User: How can a nanobody grip a site that mixes greasy side chains with charged arginines and exposed loop backbone? The target is tetracenomycin F2 cyclase.

Target sequence: MSRLLVVSRIVPGAQGRVAQIFAESDATELPRLTGVRHRSLYYLHDLCVHLMETVAVDPDAAAEVRDNPLYQQVNERLSAHTSPYLPTWRSPRDAVAGCFYSWDAAELPVPRRIC

Starting nanobody: EVQLVESGGGVVQPGGSLRLSCAASGFTFSNYWMYWYRQAAGIERELIASIWPDGSTYYVDSVKGRFTISRDNSENTMYLQMNSLRAEDTGLYYCARPSWFDFGLVILDDGDSLYWGQGTLVTVSS

Co-folded model of the target and the binder:
Amino acid sequence: MSRLLVVSRIVPGAQGRVAQIFAESDATELPRLTGVRHRSLYYLHDLCVHLMETVAVDPDAAAEVRDNPLYQQVNERLSAHTSPYLPTWRSPRDAVAGCFYSWDAAELPVPRRIC
Amino acid sequence: EVQLVESGGGVVQPGGSLRLSCAASGFTFSNYWMYWYRQAAGIERELIASIWPDGSTYYVDSVKGRFTISRDNSENTMYLQMNSLRAEDTGLYYCARPSWFDFGLVILDDGDSLYWGQGTLVTVSS
């Protein structure tokens, strides 16, 4: 299981709409096709932080997701509410936060609640 | 189909000015971050300016104070006003738009995720 943190800008007040877009998308086959097992979104003003926990998927199948109509629809709907954080963004990797410290307790805390 | 068409390039003397336009179609222009890039012969394309949907801007140091990026969302057009042009500004100028705002996938792609125009040539020479 890998952890991924994506940082972007969000239009102030669009949190509910973005949550709706993901709630609908997560009810489709997209999470399975992309290996996403957990998704949570956080904001601070116009900053949006998107936490995902993922499992490995077939690289060829993952590469085809970009052309999948479900994926394209999610990105088009999100374009009204979000934008890249870095002015130099030219690929999704430019939005990925670097993890520079990690620690785990000996056992997991109580199960995490959805926001 | 996303289309970006640049215009306004030409030949100008050092110290001169040009105004480039990028006509956009096939997408909701007002939702998207837009870029100007340039490419000198034998060199990779370089970012020179960015503009967010809300009109905020970014410039690389080599063009700050000389170039101004702007947009008119009602006309689906982005502009680049270039003043105090220098020989090193010579090149093909491209407008570009992100191909996606992937917010939900693990992306390990090293390639560009931009849509590109065909370019307009700017030549600064005496």
């Amino acid at each position: 299981m890998s952890r991924l943190l994506v940082v972007s800008r969000i239009v102030p007040g669009a949190q509910g709409r973005v949550a709706q877009i993901f709630a609908e998308s997560d009810a489709t086959e997209l999470p399975r096709l992309t290996g996403v097992r957990h998704r949570s979104l956080y904001y601070l003003h116009d900053l949006c932080v998107h936490l995902m926990e993922t499992v490995a998927v077939d690289p060829d199948a993952a590469a085809e997701v970009r052309d999948n109509p479900l994926y394209q629809q999610v990105n088009e709907r999100l374009s009204a509410h979000t934008s890249p954080y870095l002015p130099t963004w030219r690929s999704p990797r430019d939005a990925v936060a670097g993890c520079f410290y990690s620690w785990d307790a000996a056992e997991l805390p109580v199960p995490r609640r959805i926001c | 189909e996303v289309q970006l068409v640049e215009s306004g390039g030409g030949v100008v003397q050092p110290g001169g000015s040009l105004r480039l336009s990028c006509a956009a179609s096939g997408f909701t222009f007002s939702n998207y971050w837009m870029y100007w890039y340039r490419q000198a012969a034998g060199i990779e394309r370089e970012l020179i300016a960015s503009i967010w949907p809300d009109g905020s801007t970014y410039y690389v140091d080599s063009v700050k104070g000389r170039f101004t990026i702007s947009r008119d969302n009602s006309e689906n057009t982005m502009y680049l006003q270039m003043n105090s042009l220098r020989a090193e500004d010579t090149g093909l100028y491209y407008c570009a738009r992100p191909s996606w705002f992937d917010f939900g996938l693990v992306i390990l792609d090293d390639g560009d995720s931009l849509y590109w125009g065909q370019g307009t040539l700017v030549t600064v020479s005496s």

Model: It has to cover nonpolar surface while finding partners for any polar groups it takes out of water. All structures and binding changes here are computed predictions, not laboratory measurements. Numbering runs sequentially along each chain, without an antibody scheme, and CDR1, CDR2 and CDR3 are the nanobody's binding loops.

User: What does W52Y do in CDR2?

Model: The modelled interaction gets stronger, and this variant becomes the working design. Tryptophan rests against target R9 and P87 and hydrogen-bonds to the P84 backbone. Tyrosine keeps those contacts, adds one with target S83 and also bonds to the Y85 backbone. Its smaller, hydroxyl-tipped ring probably fits this loop better.

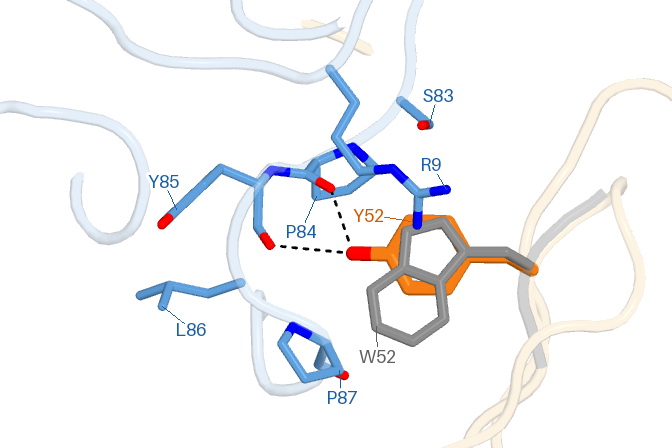
W52Y beside target R9 and S83 to P87, with the old side chain gray, the new one orange and target residues blue. The close-ups each come from a single predicted structure, whose polar contacts are dashed; the description keeps to bonds found in a majority of the models.

User: And L105I, in CDR3?

Model: It is predicted to be advantageous and is carried forward. In the working design, leucine only grazes target Y71, while isoleucine grazes both Y71 and L4. Such faint contacts do not explain the gain.

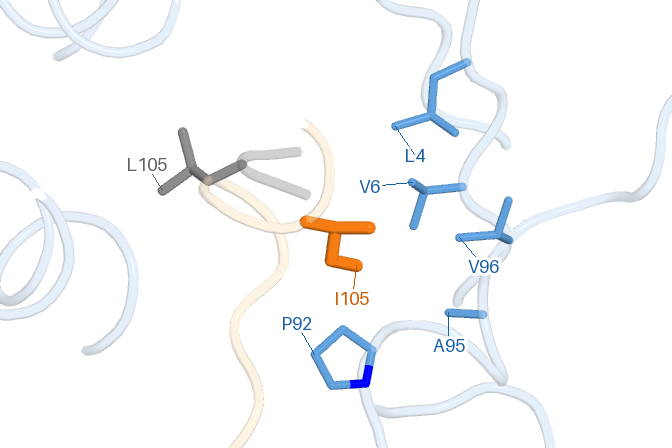
L105I near target L4, V6 and P92, with the old binder laid onto the new pose.

User: What about Y52Q?

Model: By the model, this variant is far less likely to bind, so tyrosine stays. At this stage the tyrosine lies against target R9 and hydrogen-bonds to S83. Glutamine offers only a hydrogen bond to R9, suggesting that a flexible amide cannot replace the ring's broad surface.

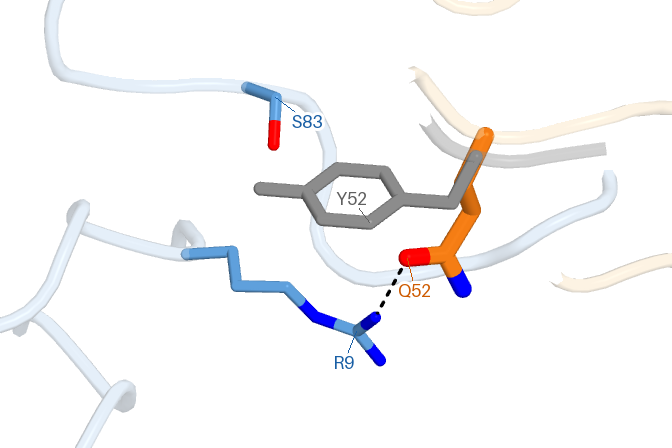
Y52Q with target R9 and S83.

User: Suppose W33I in CDR1 comes with G104D in CDR3?

Model: The pair strengthens the modelled interaction, and both join the working design. Isoleucine retains tryptophan's contact with target P84 and P87, though it gives up a hydrogen bond to the P84 backbone. Where glycine brushes target Y71, aspartate forms a salt bridge with target R39. Either change could account for the gain.

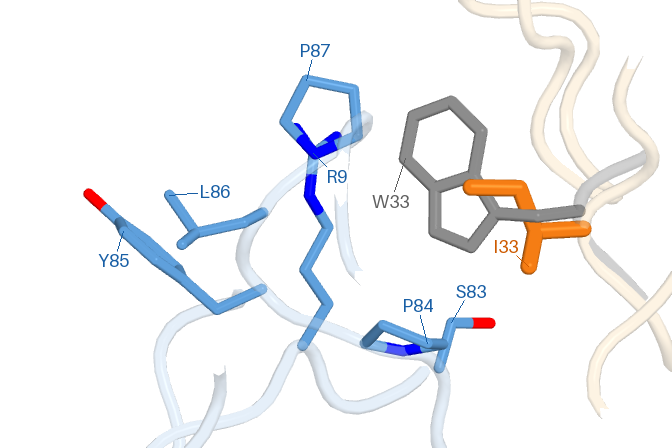
W33I beside target R9 and S83 to P87.

User: How do S56T in CDR2 and D104N fare?

Model: They are predicted to be tolerated, without benefit, and are not kept. Serine and threonine both just reach target R9. Asparagine trades the salt bridge to target R39 for contact and a backbone hydrogen bond with target Y71, so that bridge appears replaceable.

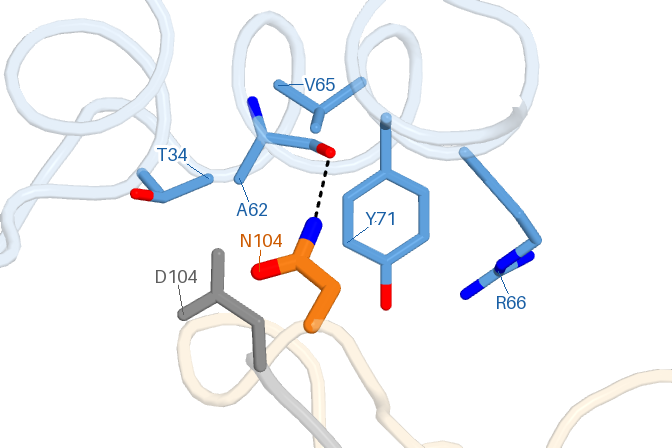
D104N near target V65, R66 and Y71, with the old binder laid onto the new pose.

User: What if CDR3 is trimmed with V106A and I107V?

Model: The modelled interaction is about as strong, and the working design stands. Alanine loses valine's contact with target T34. At binder position 107, a snug fit against target A62 and V65 becomes a light touch on those residues and P92. Apparently some packing here is dispensable.

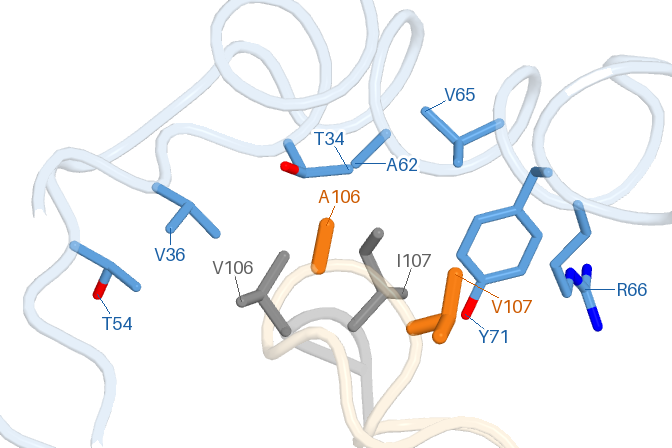
V106A and I107V among target T34, A62 and V65.

User: Does L108F, further along CDR3, matter?

Model: Binding is about equally likely by the model, and leucine stays. It nestles against target P92, R93 and V96, whereas phenylalanine finds no lasting partner. The contacts leave unclear why that loss costs so little.

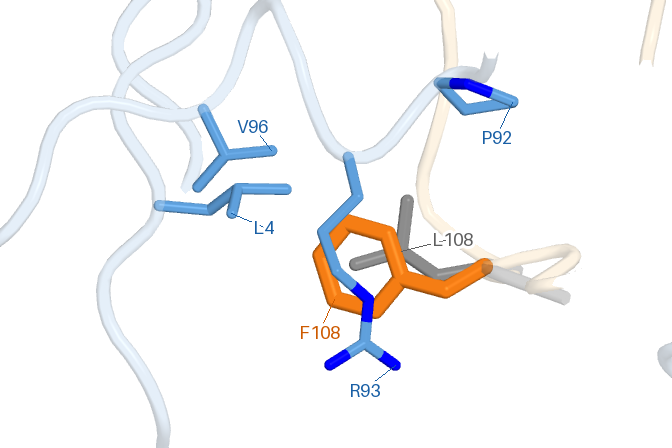
L108F with target P92, R93 and V96.

User: And P53S in CDR2?

Model: This change is predicted to be tolerated but is not adopted. Proline skims target S83 and serine makes no stable contact, so there seems little to lose.

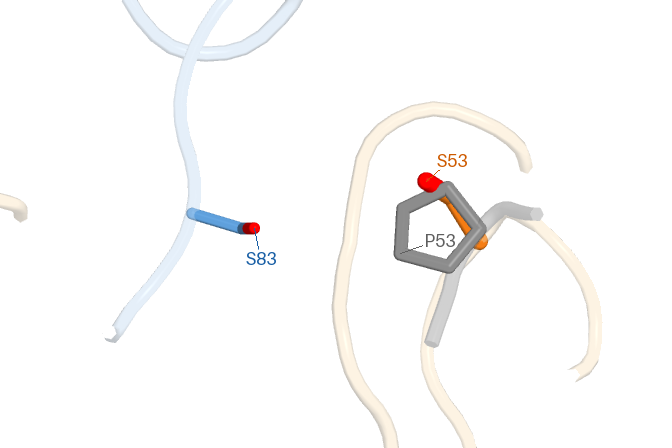
P53S beside target S83.

User: What happens with Y52N plus L114V in CDR3?

Model: The modelled interaction gets much weaker, and both are dropped. Tyrosine hydrogen-bonds to target R9 and the P84 and Y85 backbone, while asparagine hardly reaches R9 and S83. Valine keeps leucine's contact with target R90 but loses W89. Losing the ring is a plausible cause, given Y52Q, although L114V may contribute.

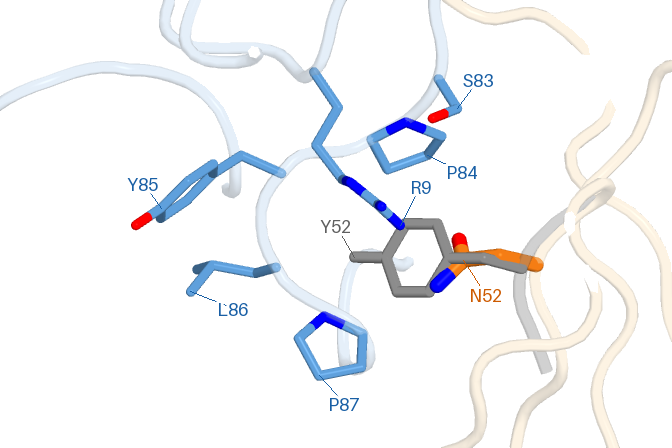
Y52N with target R9 and S83 to P87.

User: How about W100H in CDR3?

Model: Predicted strength is essentially unchanged, so tryptophan remains. Both rings lean on target R66, and histidine also meets P92. The larger ring seems unnecessary for that contact.

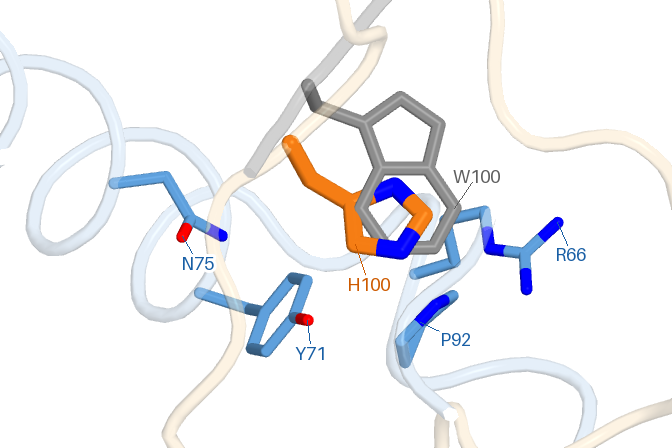
W100H near target R66, Y71 and P92.

User: What do P98L and S113D, both in CDR3, do together?

Model: They are predicted to be damaging, and neither is kept. Both original residues touch target W89, as do their replacements. Leucine adds target P84, while aspartate adds P92, a salt bridge to R66 and a backbone hydrogen bond with R90. Binder L108 loses target V96, but the contacts do not readily explain the decline: a busier interface can still fare worse.

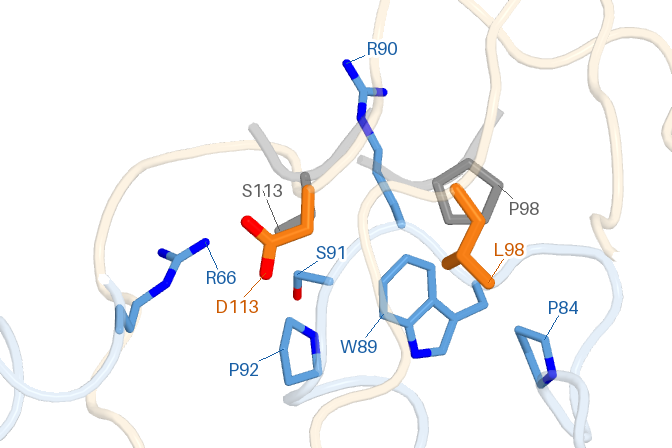
P98L and S113D among target R66, P84, W89 and R90.

User: What about lengthening a side chain with V106L?

Model: The modelled interaction holds level, and valine stays. Leucine exchanges target T34 for A62 and R66, while binder F103 loses its contact with target S8 and backbone hydrogen bond with H50. Gains and losses may cancel.

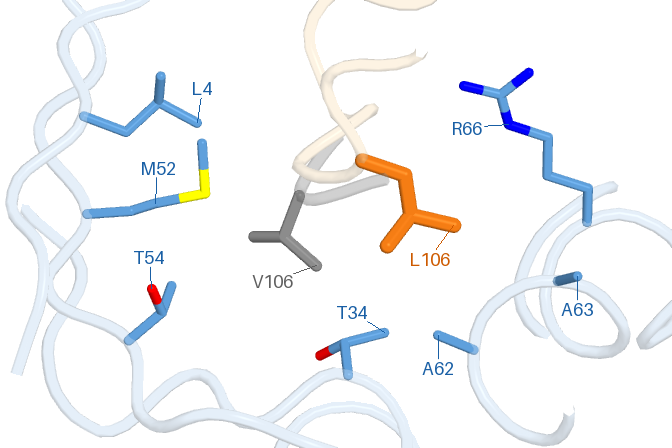
V106L with target T34, A62 and R66.

User: And replacing a CDR3 charge with a ring, D109W?

Model: It is predicted to be tolerated, leaving the working design as it is. Aspartate's salt bridge to target R66 gives way to packing against R66 and P92, plus a backbone hydrogen bond with R93. Arginine can pair with aromatic rings as well as acids, which may explain the even trade.

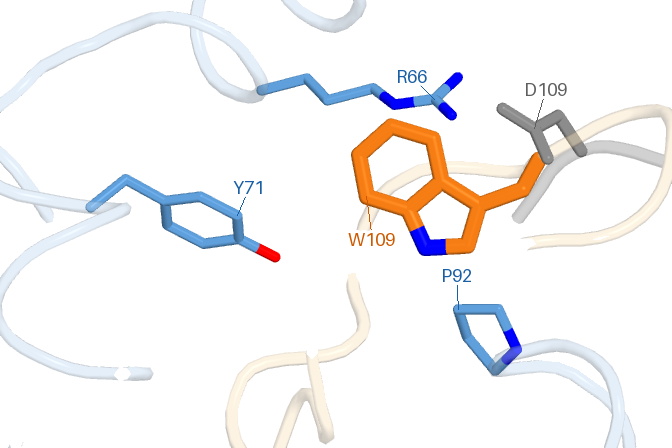
D109W near target R66, Y71 and P92.

User: How does CDR3 take D112R with L114W?

Model: The model makes this variant much less likely to bind, so it is discarded. Aspartate lightly touches target R90, whereas arginine pairs with target D67 but sits near the positive R66. Tryptophan preserves leucine's contacts with target W89 and R90 and bonds to the R90 backbone. Elsewhere, new polar contacts form, but binder Y35 and Y52 lose hydrogen bonds to target W89 and R9, respectively. Repulsion or added bulk could be disturbing the fit.

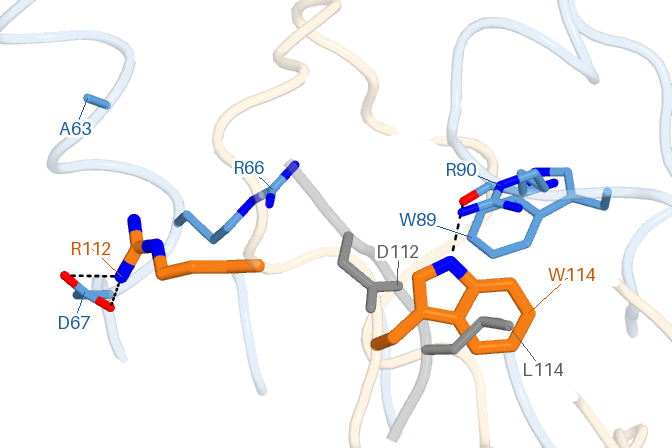
D112R and L114W with target R66, D67, W89 and R90.

User: What if I105L restores the original leucine?

Model: The modelled interaction stays about the same, and isoleucine is retained. By now it contacts target V6 and P92, while leucine keeps only P92. Isoleucine's earlier advantage may therefore depend on its surroundings.

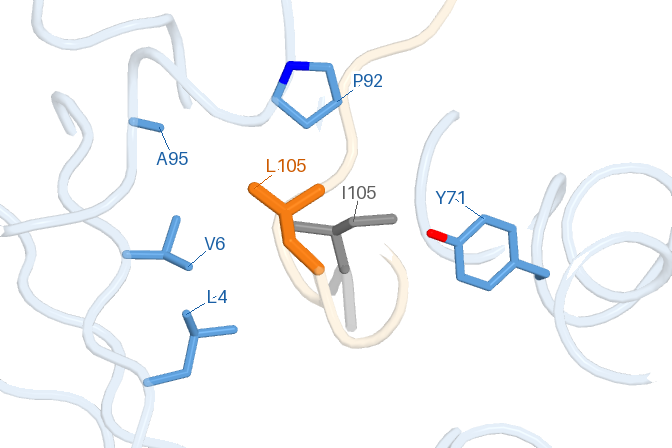
I105L near target L4, V6 and P92.

User: What comes of F101V with V106F in CDR3?

Model: The pair is predicted to be tolerated and is not taken up. Binder position 101 leaves target S8, S83 and P84 for N75, and position 106 leaves target T34 for A62 and R66. The nanobody shifts, bringing its W100 against target S8 and S83, perhaps as a substitute for the missing ring.

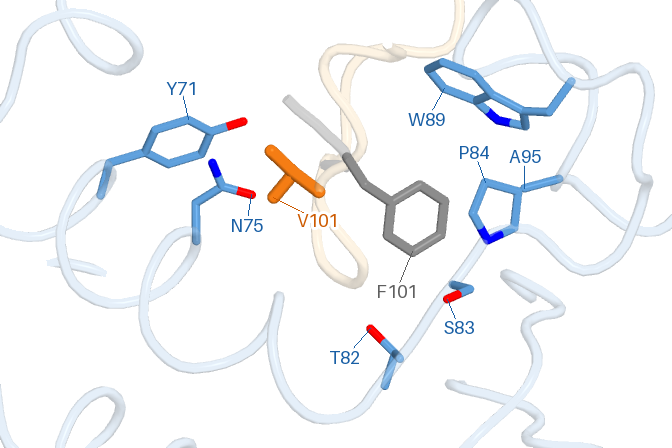
F101V among target N75, S83 and P84.

User: And Y58D in CDR2 with D109N?

Model: These changes are predicted to be severely damaging and are set aside. Tyrosine covers target P87 and T88, whereas aspartate instead forms a salt bridge with R90. Asparagine gives up the bridge to target R66 and only brushes R93. The nanobody moves, and its Y35 loses the bond to the target W89 backbone. Since D109W is tolerated, suspicion falls on Y58D, though no variant isolates it.

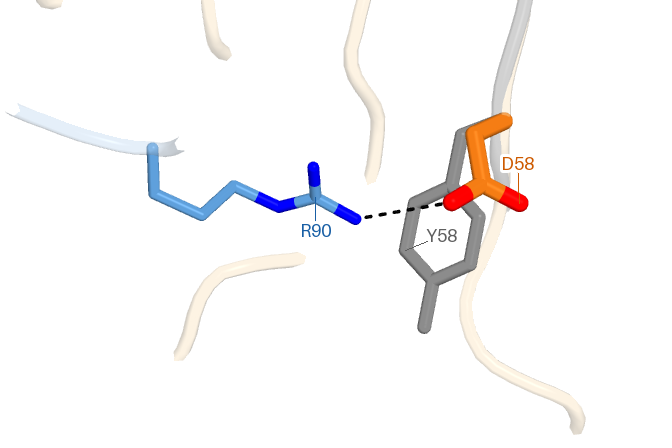
Y58D beside target R90, with the old binder laid onto the new pose.

User: What about Y35L in CDR1 with G111Y in CDR3?

Model: The modelled interaction gets weaker, so neither is kept. Leucine lacks the hydroxyl for tyrosine's bond to the target W89 backbone and only skims P87 and W89. Glycine scarcely meets target S91, while the new tyrosine lies against R66 and P92. Binder Y32 also loses its bond to target E76. The lost hydrogen bonds may outweigh the new packing, but either change could be responsible.

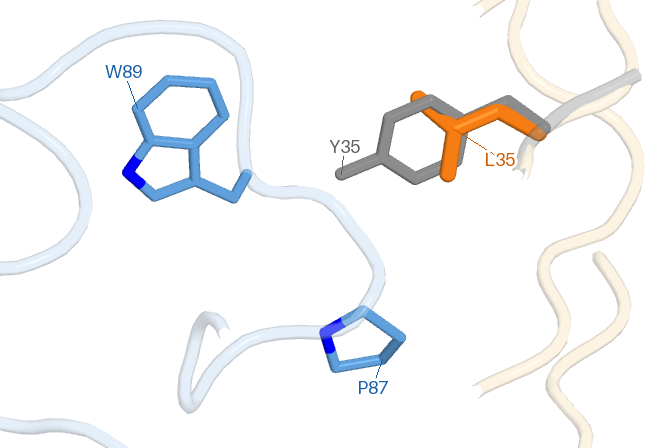
Y35L with target P87 and W89.

User: Which design comes out best overall?

Model: It is the working design carrying W33I, W52Y, G104D and L105I. The model is confident in its interface and rates it far more likely to bind than the starting nanobody.

Final sequence: EVQLVESGGGVVQPGGSLRLSCAASGFTFSNYIMYWYRQAAGIERELIASIYPDGSTYYVDSVKGRFTISRDNSENTMYLQMNSLRAEDTGLYYCARPSWFDFDIVILDDGDSLYWGQGTLVTVSS

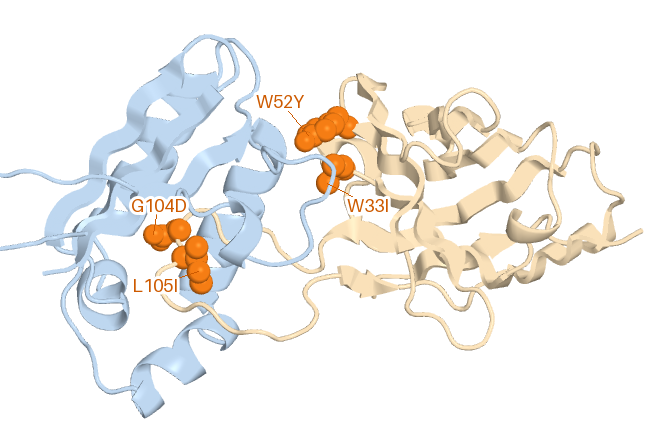
The final complex, with the target pale blue, the binder pale orange and side chains that differ from the start as orange spheres.

User: So what does this target want from a binder?

Model: The predictions favor a close fit along the target loop from S83 to R90. The clearest preference is tyrosine at binder position 52, combining a ring with hydrogen bonds to the target backbone. Binder Y35 adds another such bond, while I33, Y58 and L114 supply nonpolar surface, although their evidence comes from paired changes.

In CDR3, F103 and I105 meet hydrophobic target residues, and D104 and D109 face target arginines. Those acids appear individually replaceable, F103 is untested, and positions 100, 101 and 105 to 108 accept the alternatives tried without gain.

The predictions argue against amide side chains at binder position 52 and, less certainly, against removing Y35 or Y58, resizing L114, combining P98L with S113D or placing positive charge near target R66. They favor preserving the hold on the target loop over collecting contacts elsewhere.